Side-chain replacements in a minibinder against a Streptomyces anti-anti-sigma factor

The target, an anti-anti-sigma factor from an unclassified Streptomyces: MTDAPPARILRLSSTLIGPDALKITVRGELDVDSAPEFQDAVAEQLTAHAGLRSLHVDCGGLALCDSMGLSALLMVHRRTSTLGVRLHLEERPPALDRLLTVTGTLEHLTAPPVPPRLPLH

The starting minibinder, 88 residues long: HRFRKGMSEEELLRAILEYFKRVDIRIMRRMLRRVKEAGSKEARELFEEFVEAMEKAKSLDESDRIFSEFVPKAVELIEEAEREEAEQ

Predicted complex (target, then binder):
Amino acid sequence: MTDAPPARILRLSSTLIGPDALKITVRGELDVDSAPEFQDAVAEQLTAHAGLRSLHVDCGGLALCDSMGLSALLMVHRRTSTLGVRLHLEERPPALDRLLTVTGTLEHLTAPPVPPRLPLH
Amino acid sequence: HRFRKGMSEEELLRAILEYFKRVDIRIMRRMLRRVKEAGSKEARELFEEFVEAMEKAKSLDESDRIFSEFVPKAVELIEEAEREEAEQ
């Protein structure tokens, strides 16, 4: 009881929800202190599960996402796009939706990946 | 899967890097668009600095670090503009 992490501490768990779909559940605060941990955890899961077609981030337990949290989400989207993995940000709290809307990043973070356009044909 | 047959590995990696630099620039342009259109010199200067830094990036890891540095700066300018609108 006294050793339980504060509610604000980032907690991550992952589970396969299909043969090529992974769900990562995020609880706590995503900010300057926790953004590297989140990015590292996602990178580890993507490496451990080669061949994923989709990554589902359940944001329902996210208590805070500030500008560093936004950076982390954009970086995760970059990594999934590089691998051809579709990112799904699910159960987004209203505060996260507002941040994504006012920054103009919602469409980018929720669009399907676009393959790189190569200069040679 | 997403790359054409016939390119060397080095050519493919460079093409991927240049593609994502352009994606990052497009995102930052979109983030700062409203604040720049409102006349913010700080937003214009921040965007120009970002583009210059991204054009120099030589790896996806480097471009990721640049983007992570600049996103909070952009959000600060956006939030300042939002606060000023709310006070009207």

The site spans target helices from S67 to T82 and from V102 to H108, plus P116 and L118 in a loop near the C terminus. The binder presents its first and third helices and its N-terminal loop. Its F67, V71 and P72 cover a largely nonpolar stretch of the target, while D24 and D64 form salt bridges with target R78. All structures and outcomes here are model predictions, untested by experiment.

The starting design is the initial parent sequence, and the first variant combines R2Y and M7F in its N-terminal loop. R2 has no lasting target contact, while M7 rests against target L118. Predicted binding is unchanged. Neither new ring settles on the target, so the M7 contact appears dispensable.

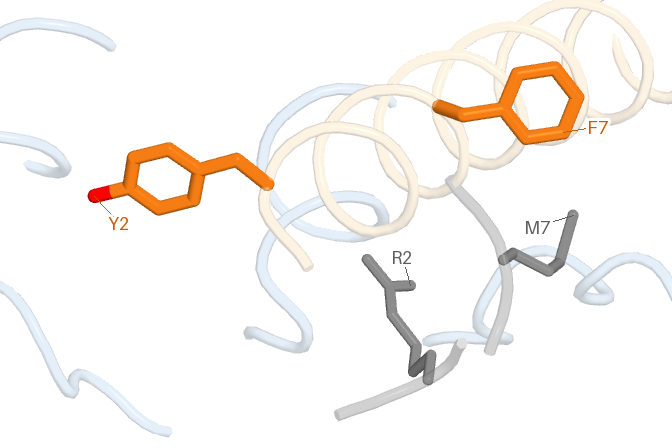
R2Y and M7F, with the old binder laid onto the new pose and no target residue near enough to draw; close-ups show old side chains in gray, new ones in orange and target residues in blue. Each close-up shows one of several predicted models, with close polar atoms joined by dashes; the text follows the consensus of the predictions, so the two can differ.

F3Y and M31F alter a loop residue touching target P116 and L118 and a first-helix residue touching target T103 and T105. The pair is predicted to diminish binding sharply. No reliable binding arrangement emerges. A rigid ring may fit poorly where flexible methionine lay, although this variant cannot separate the replacements.

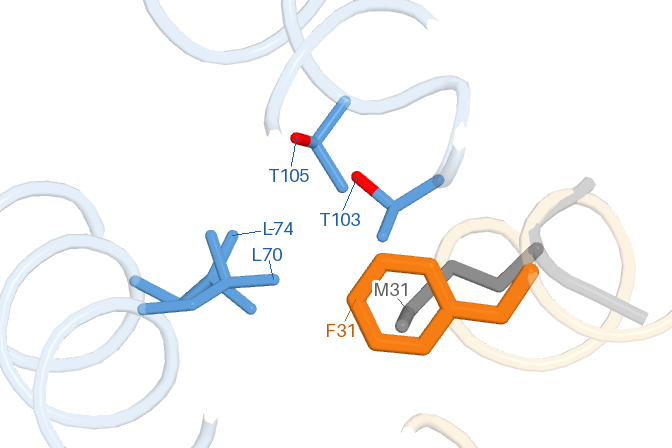
M31F beside target L70, L74, T103 and T105.

A15L enlarges a first-helix residue that only grazes target L118 and P119. No change in affinity is expected. Leucine does reach L118, but extra nonpolar contact with this possibly mobile loop seems worth little.

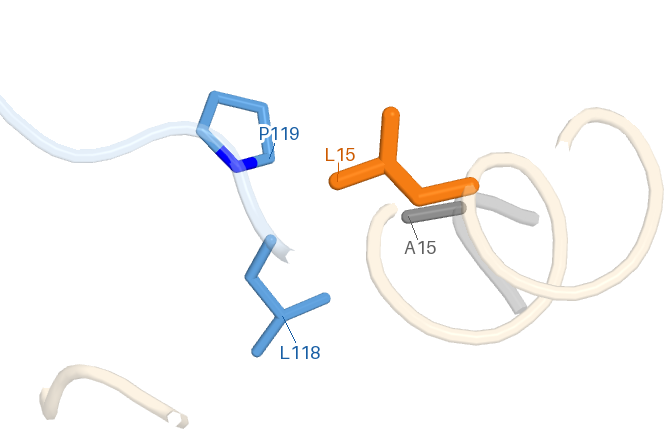
A15L with target L118 and P119.

R30N and M31H replace first-helix neighbors that lie against target G104 and against T103 and T105, respectively. Predicted binding is greatly reduced. The binder has no dependable placement, perhaps because the shorter, polar pair covers this patch poorly.

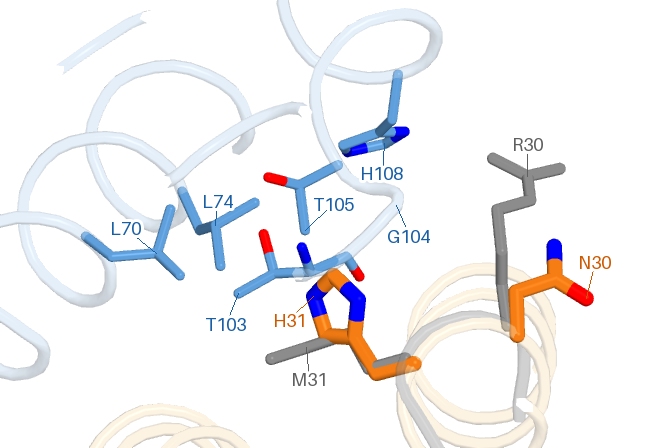
R30N and M31H, laid onto the earlier pose, near target T103, G104 and T105.

M31Q comes with S63Q, which replaces a third-helix serine hydrogen-bonded to target R78. A large loss of affinity is expected. The complex becomes uncertain. Glutamine has roughly methionine's reach but a polar tip, and at position 63 it may be too long for serine's bond; either could matter.

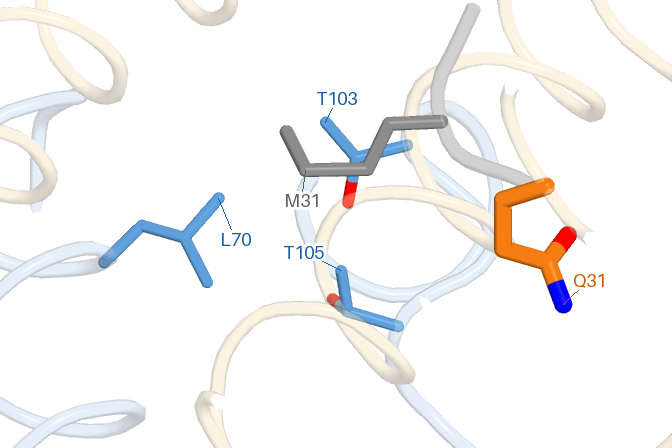
M31Q, laid onto the earlier pose, with target L70, T103 and T105.

F3W and R4K change loop residues that both touch target L118, with F3 also meeting P116. The variant leaves predicted binding about where it was. Tryptophan makes no persistent contact and lysine lies against target L120, again suggesting that this loop contributes little.

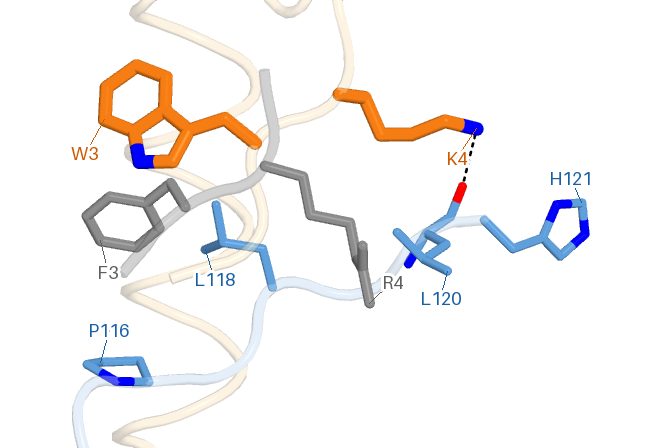
F3W and R4K near target P116, L118, L120 and H121.

M31H, now alone, puts an imidazole in place of the methionine against target T103 and T105. It is predicted to diminish binding severely. The binder's position is again unresolved, so M31H suffices without R30N. The threonine methyl groups and nearby target L70 probably favor a pliable, nonpolar partner.

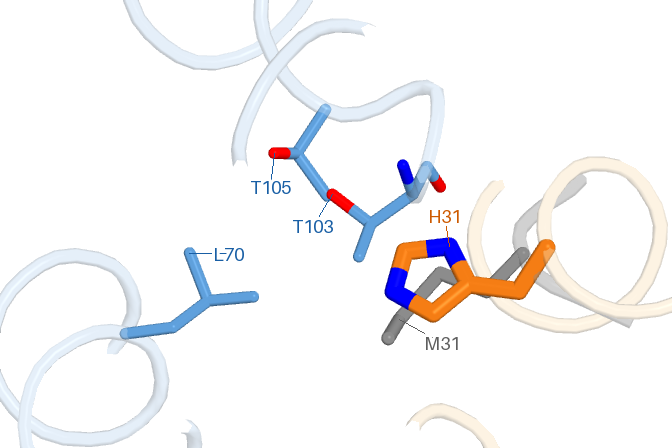
M31H among target L70, T103 and T105.

Y19F removes the hydroxyl from a first-helix ring resting on target P116. Predicted binding holds steady. Phenylalanine keeps that contact and adds target P115, which suggests that the hydroxyl is unnecessary for lying against proline.

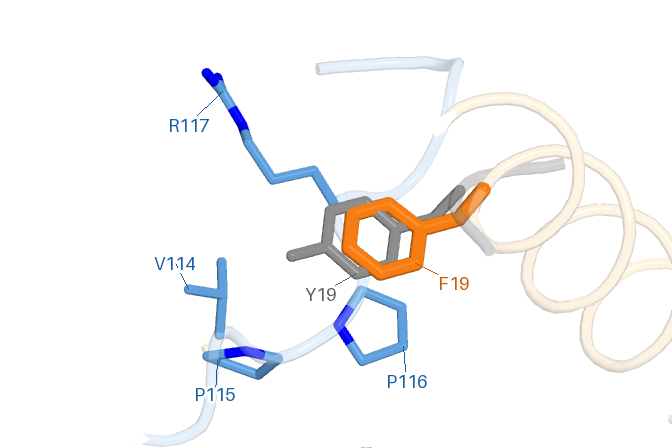
Y19F alongside target V114 to R117.

F3Y returns, paired with F20N. In the parent sequence, F3 touches target P116 and L118, and F20 in the first helix spans target R78, S81 and T82. Predicted binding is improved, and this variant becomes the parent sequence. Y3 has no lasting contact, and N20 touches only R78. A small amide may suit this polar surface better than a phenyl ring, though neither replacement is isolated. That F3Y is tolerated here points toward M31F as the cause of the earlier pair's loss.

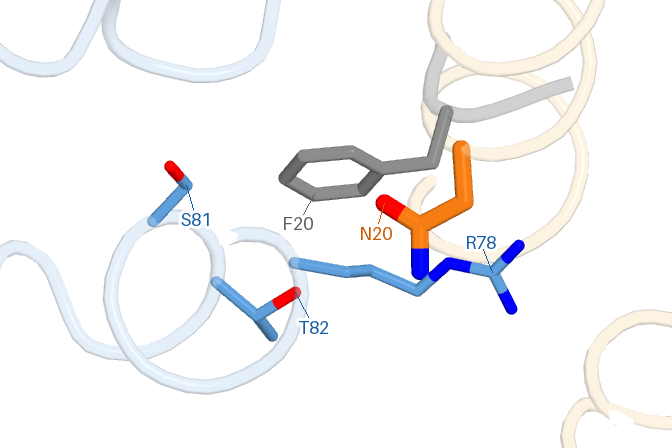
F20N facing target R78, S81 and T82.

D64V and S68R both fall in the third helix, where D64 touches target M75 and pairs with R78, and S68 hydrogen-bonds to target S71. Together they are expected to reduce affinity greatly. No trustworthy complex is obtained. Valine cannot form the salt bridge and arginine may crowd the space serine occupied, but their effects are inseparable here.

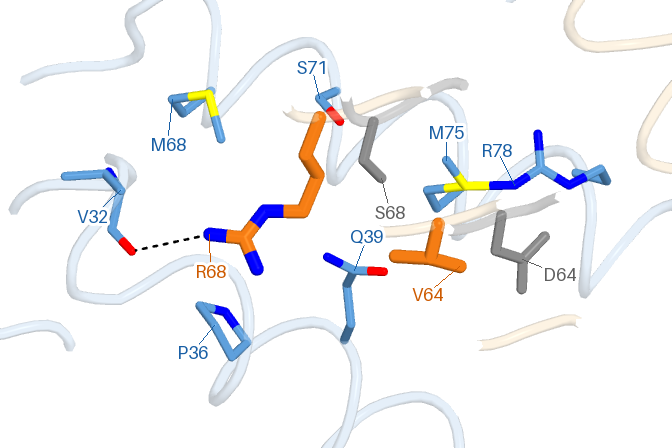
D64V and S68R near target M68, S71, M75 and R78.

M31N places a short amide at the position contacting target T103 and T105. Predicted binding drops steeply. The binder lacks a well-defined placement, as with histidine, glutamine and phenylalanine here. All these results fit a need for a side chain that is both flexible and nonpolar.

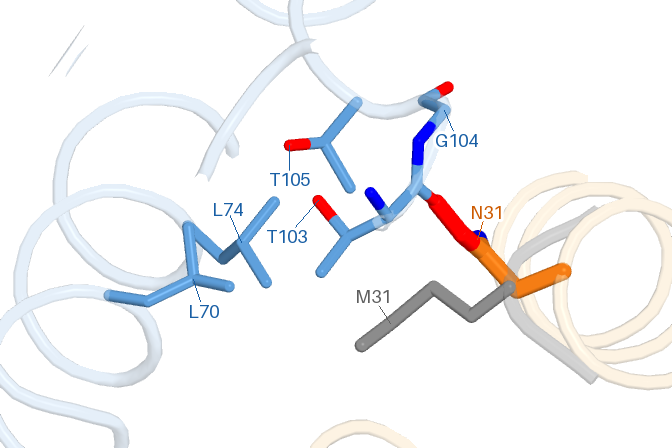
M31N with target L70, L74 and T103 to T105.

V75E introduces a charge in the third helix, where valine sits against target S67. This replacement is predicted to diminish binding drastically. The docking becomes unreliable. With target L70 and L99 nearby, the carboxylate would probably lose its surrounding water without finding a compensating charge.

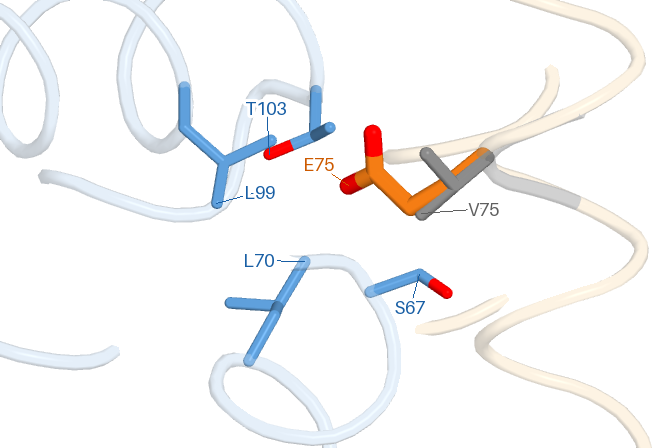
V75E, laid onto the earlier pose, near target S67, L70, L99 and T103.

I16E puts a charge in the first helix, replacing an isoleucine that just brushes target T82. It is predicted to boost binding greatly and is carried into the parent sequence. E16 has no stable target contact. Elsewhere, binder V23 gains contact with target R78 and I27 with T105, while binder V71 leaves target L74. The helix may seat better with a water-friendly residue at this edge, but the contacts do not establish the cause.

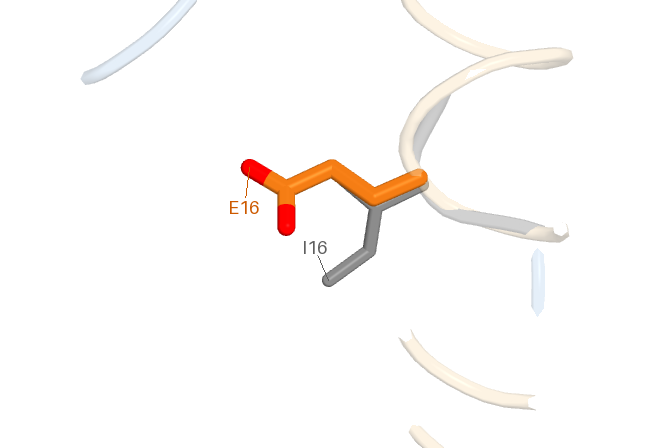
I16E, with the old binder laid onto the new pose and no target residue close enough to appear.

R34P is combined with D64A. In the first helix, R34 hydrogen-bonds to the backbone of target V102 and touches T103 and G104; D64 engages target M75 and R78. Predicted binding is much reduced. The binder shifts, P34 makes no lasting contact, and A64 only skims its former partners. New hydrogen bonds, including binder E16 to target T82, accompany the loss of the recent V23 and I27 contacts. Proline may distort the helix, and alanine removes the salt bridge, so either could be responsible.

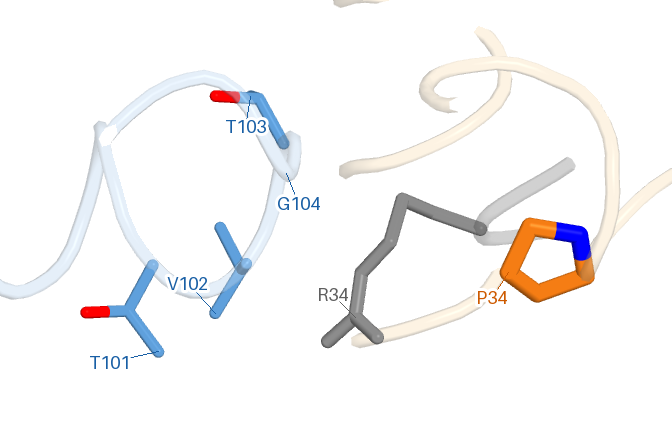
R34P beside target T101 to G104.

D64S and I78V shorten two third-helix residues: the aspartate at target M75 and R78, and the isoleucine against target V102 and T103. The pair is expected to reduce affinity substantially. S64 still touches M75 and hydrogen-bonds to R78, while V78 retains only V102. Binder R34 gains packing against V102, but Y19, V23 and I27 lose contacts. A neutral hydrogen bond may substitute poorly for a salt bridge, though the smaller valine could also contribute.

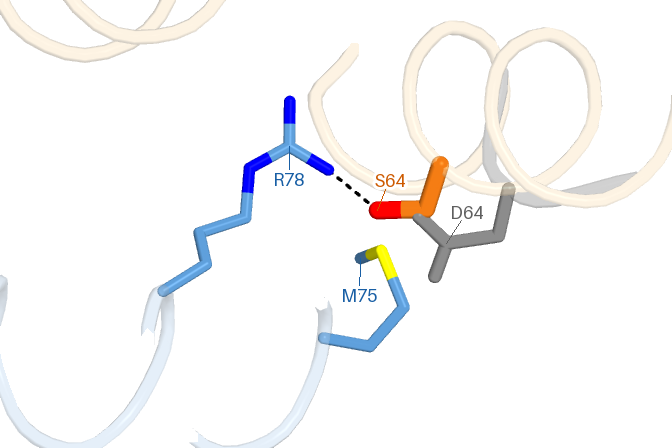
D64S with target M75 and R78.

A15V adds bulk to the alanine that lightly touches target L118. Predicted binding is essentially the same. Valine makes fuller contact with L118, as leucine did, and again this peripheral contact seems to add little.

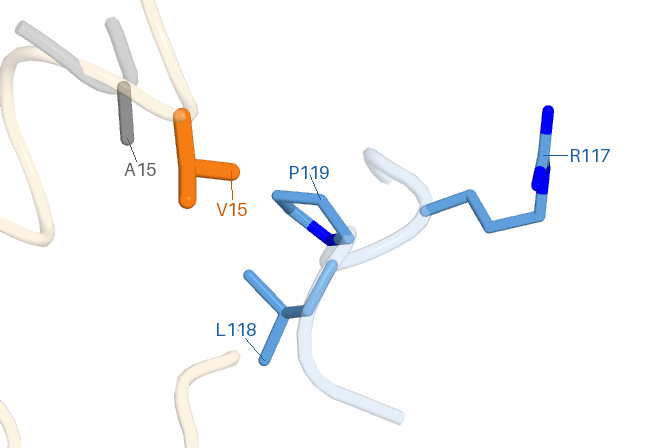
A15V near target R117, L118 and P119.

R34T shortens the residue that bonds to the target V102 backbone and lies against T103 and G104. Expected affinity is unaltered. Threonine keeps the hydrogen bond but not the other contacts, and binder Y19 leaves target P116. Arginine's length and charge therefore appear unnecessary here.

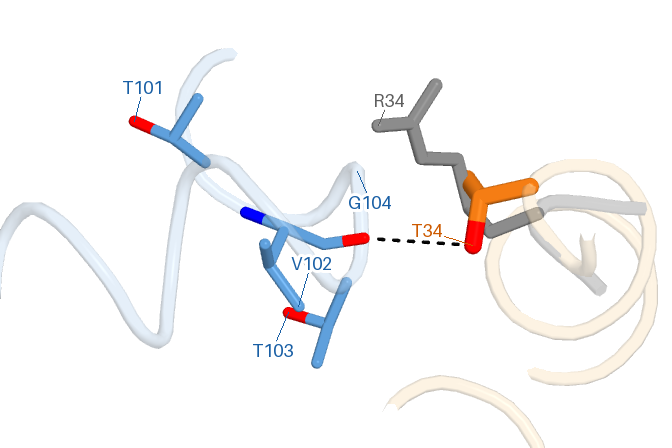
R34T next to target T101 to G104.

The best design overall carries F3Y, I16E and F20N. Its predicted binding is greatly improved over the start, and its interface is modelled with confidence.

Its sequence is: HRYRKGMSEEELLRAELEYNKRVDIRIMRRMLRRVKEAGSKEARELFEEFVEAMEKAKSLDESDRIFSEFVPKAVELIEEAEREEAEQ

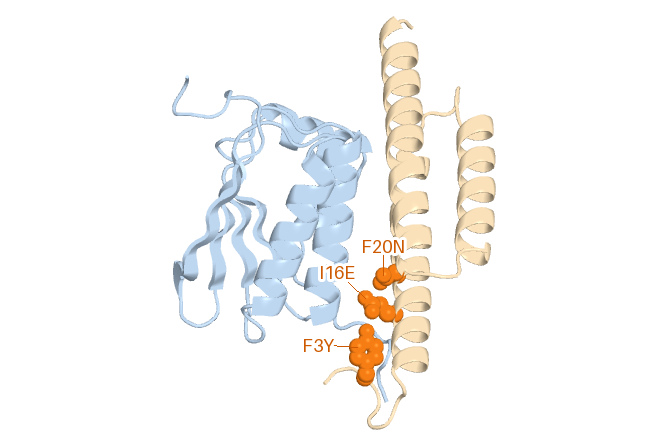
The whole final complex, with the target in pale blue, the binder in pale orange and side chains that differ from the start as orange spheres.

The predictions favor a nonpolar center on the binder. The clearest preferences are flexible methionine at position 31, against target T103 and T105, and an uncharged residue such as valine at 75, beside target S67. Binder I27, F67, V71, P72 and I78 complete this surface, although none is varied alone. Around target R78, the favored design keeps acidic D24 and D64; every variant lacking D64 is predicted to bind much more weakly, but each carries a second replacement. Small S68 supplies a hydrogen bond to target S71, and either arginine or threonine at 34 can bond to the target V102 backbone.

At the edge near target T82, the predictions favor glutamate at binder position 16 and, less certainly, asparagine at 20. Added bulk facing the target's C-terminal loop brings no computed gain. They weigh against polar or aromatic residues at 31, a negative charge at 75 and, more tentatively, giving up the charge at 64.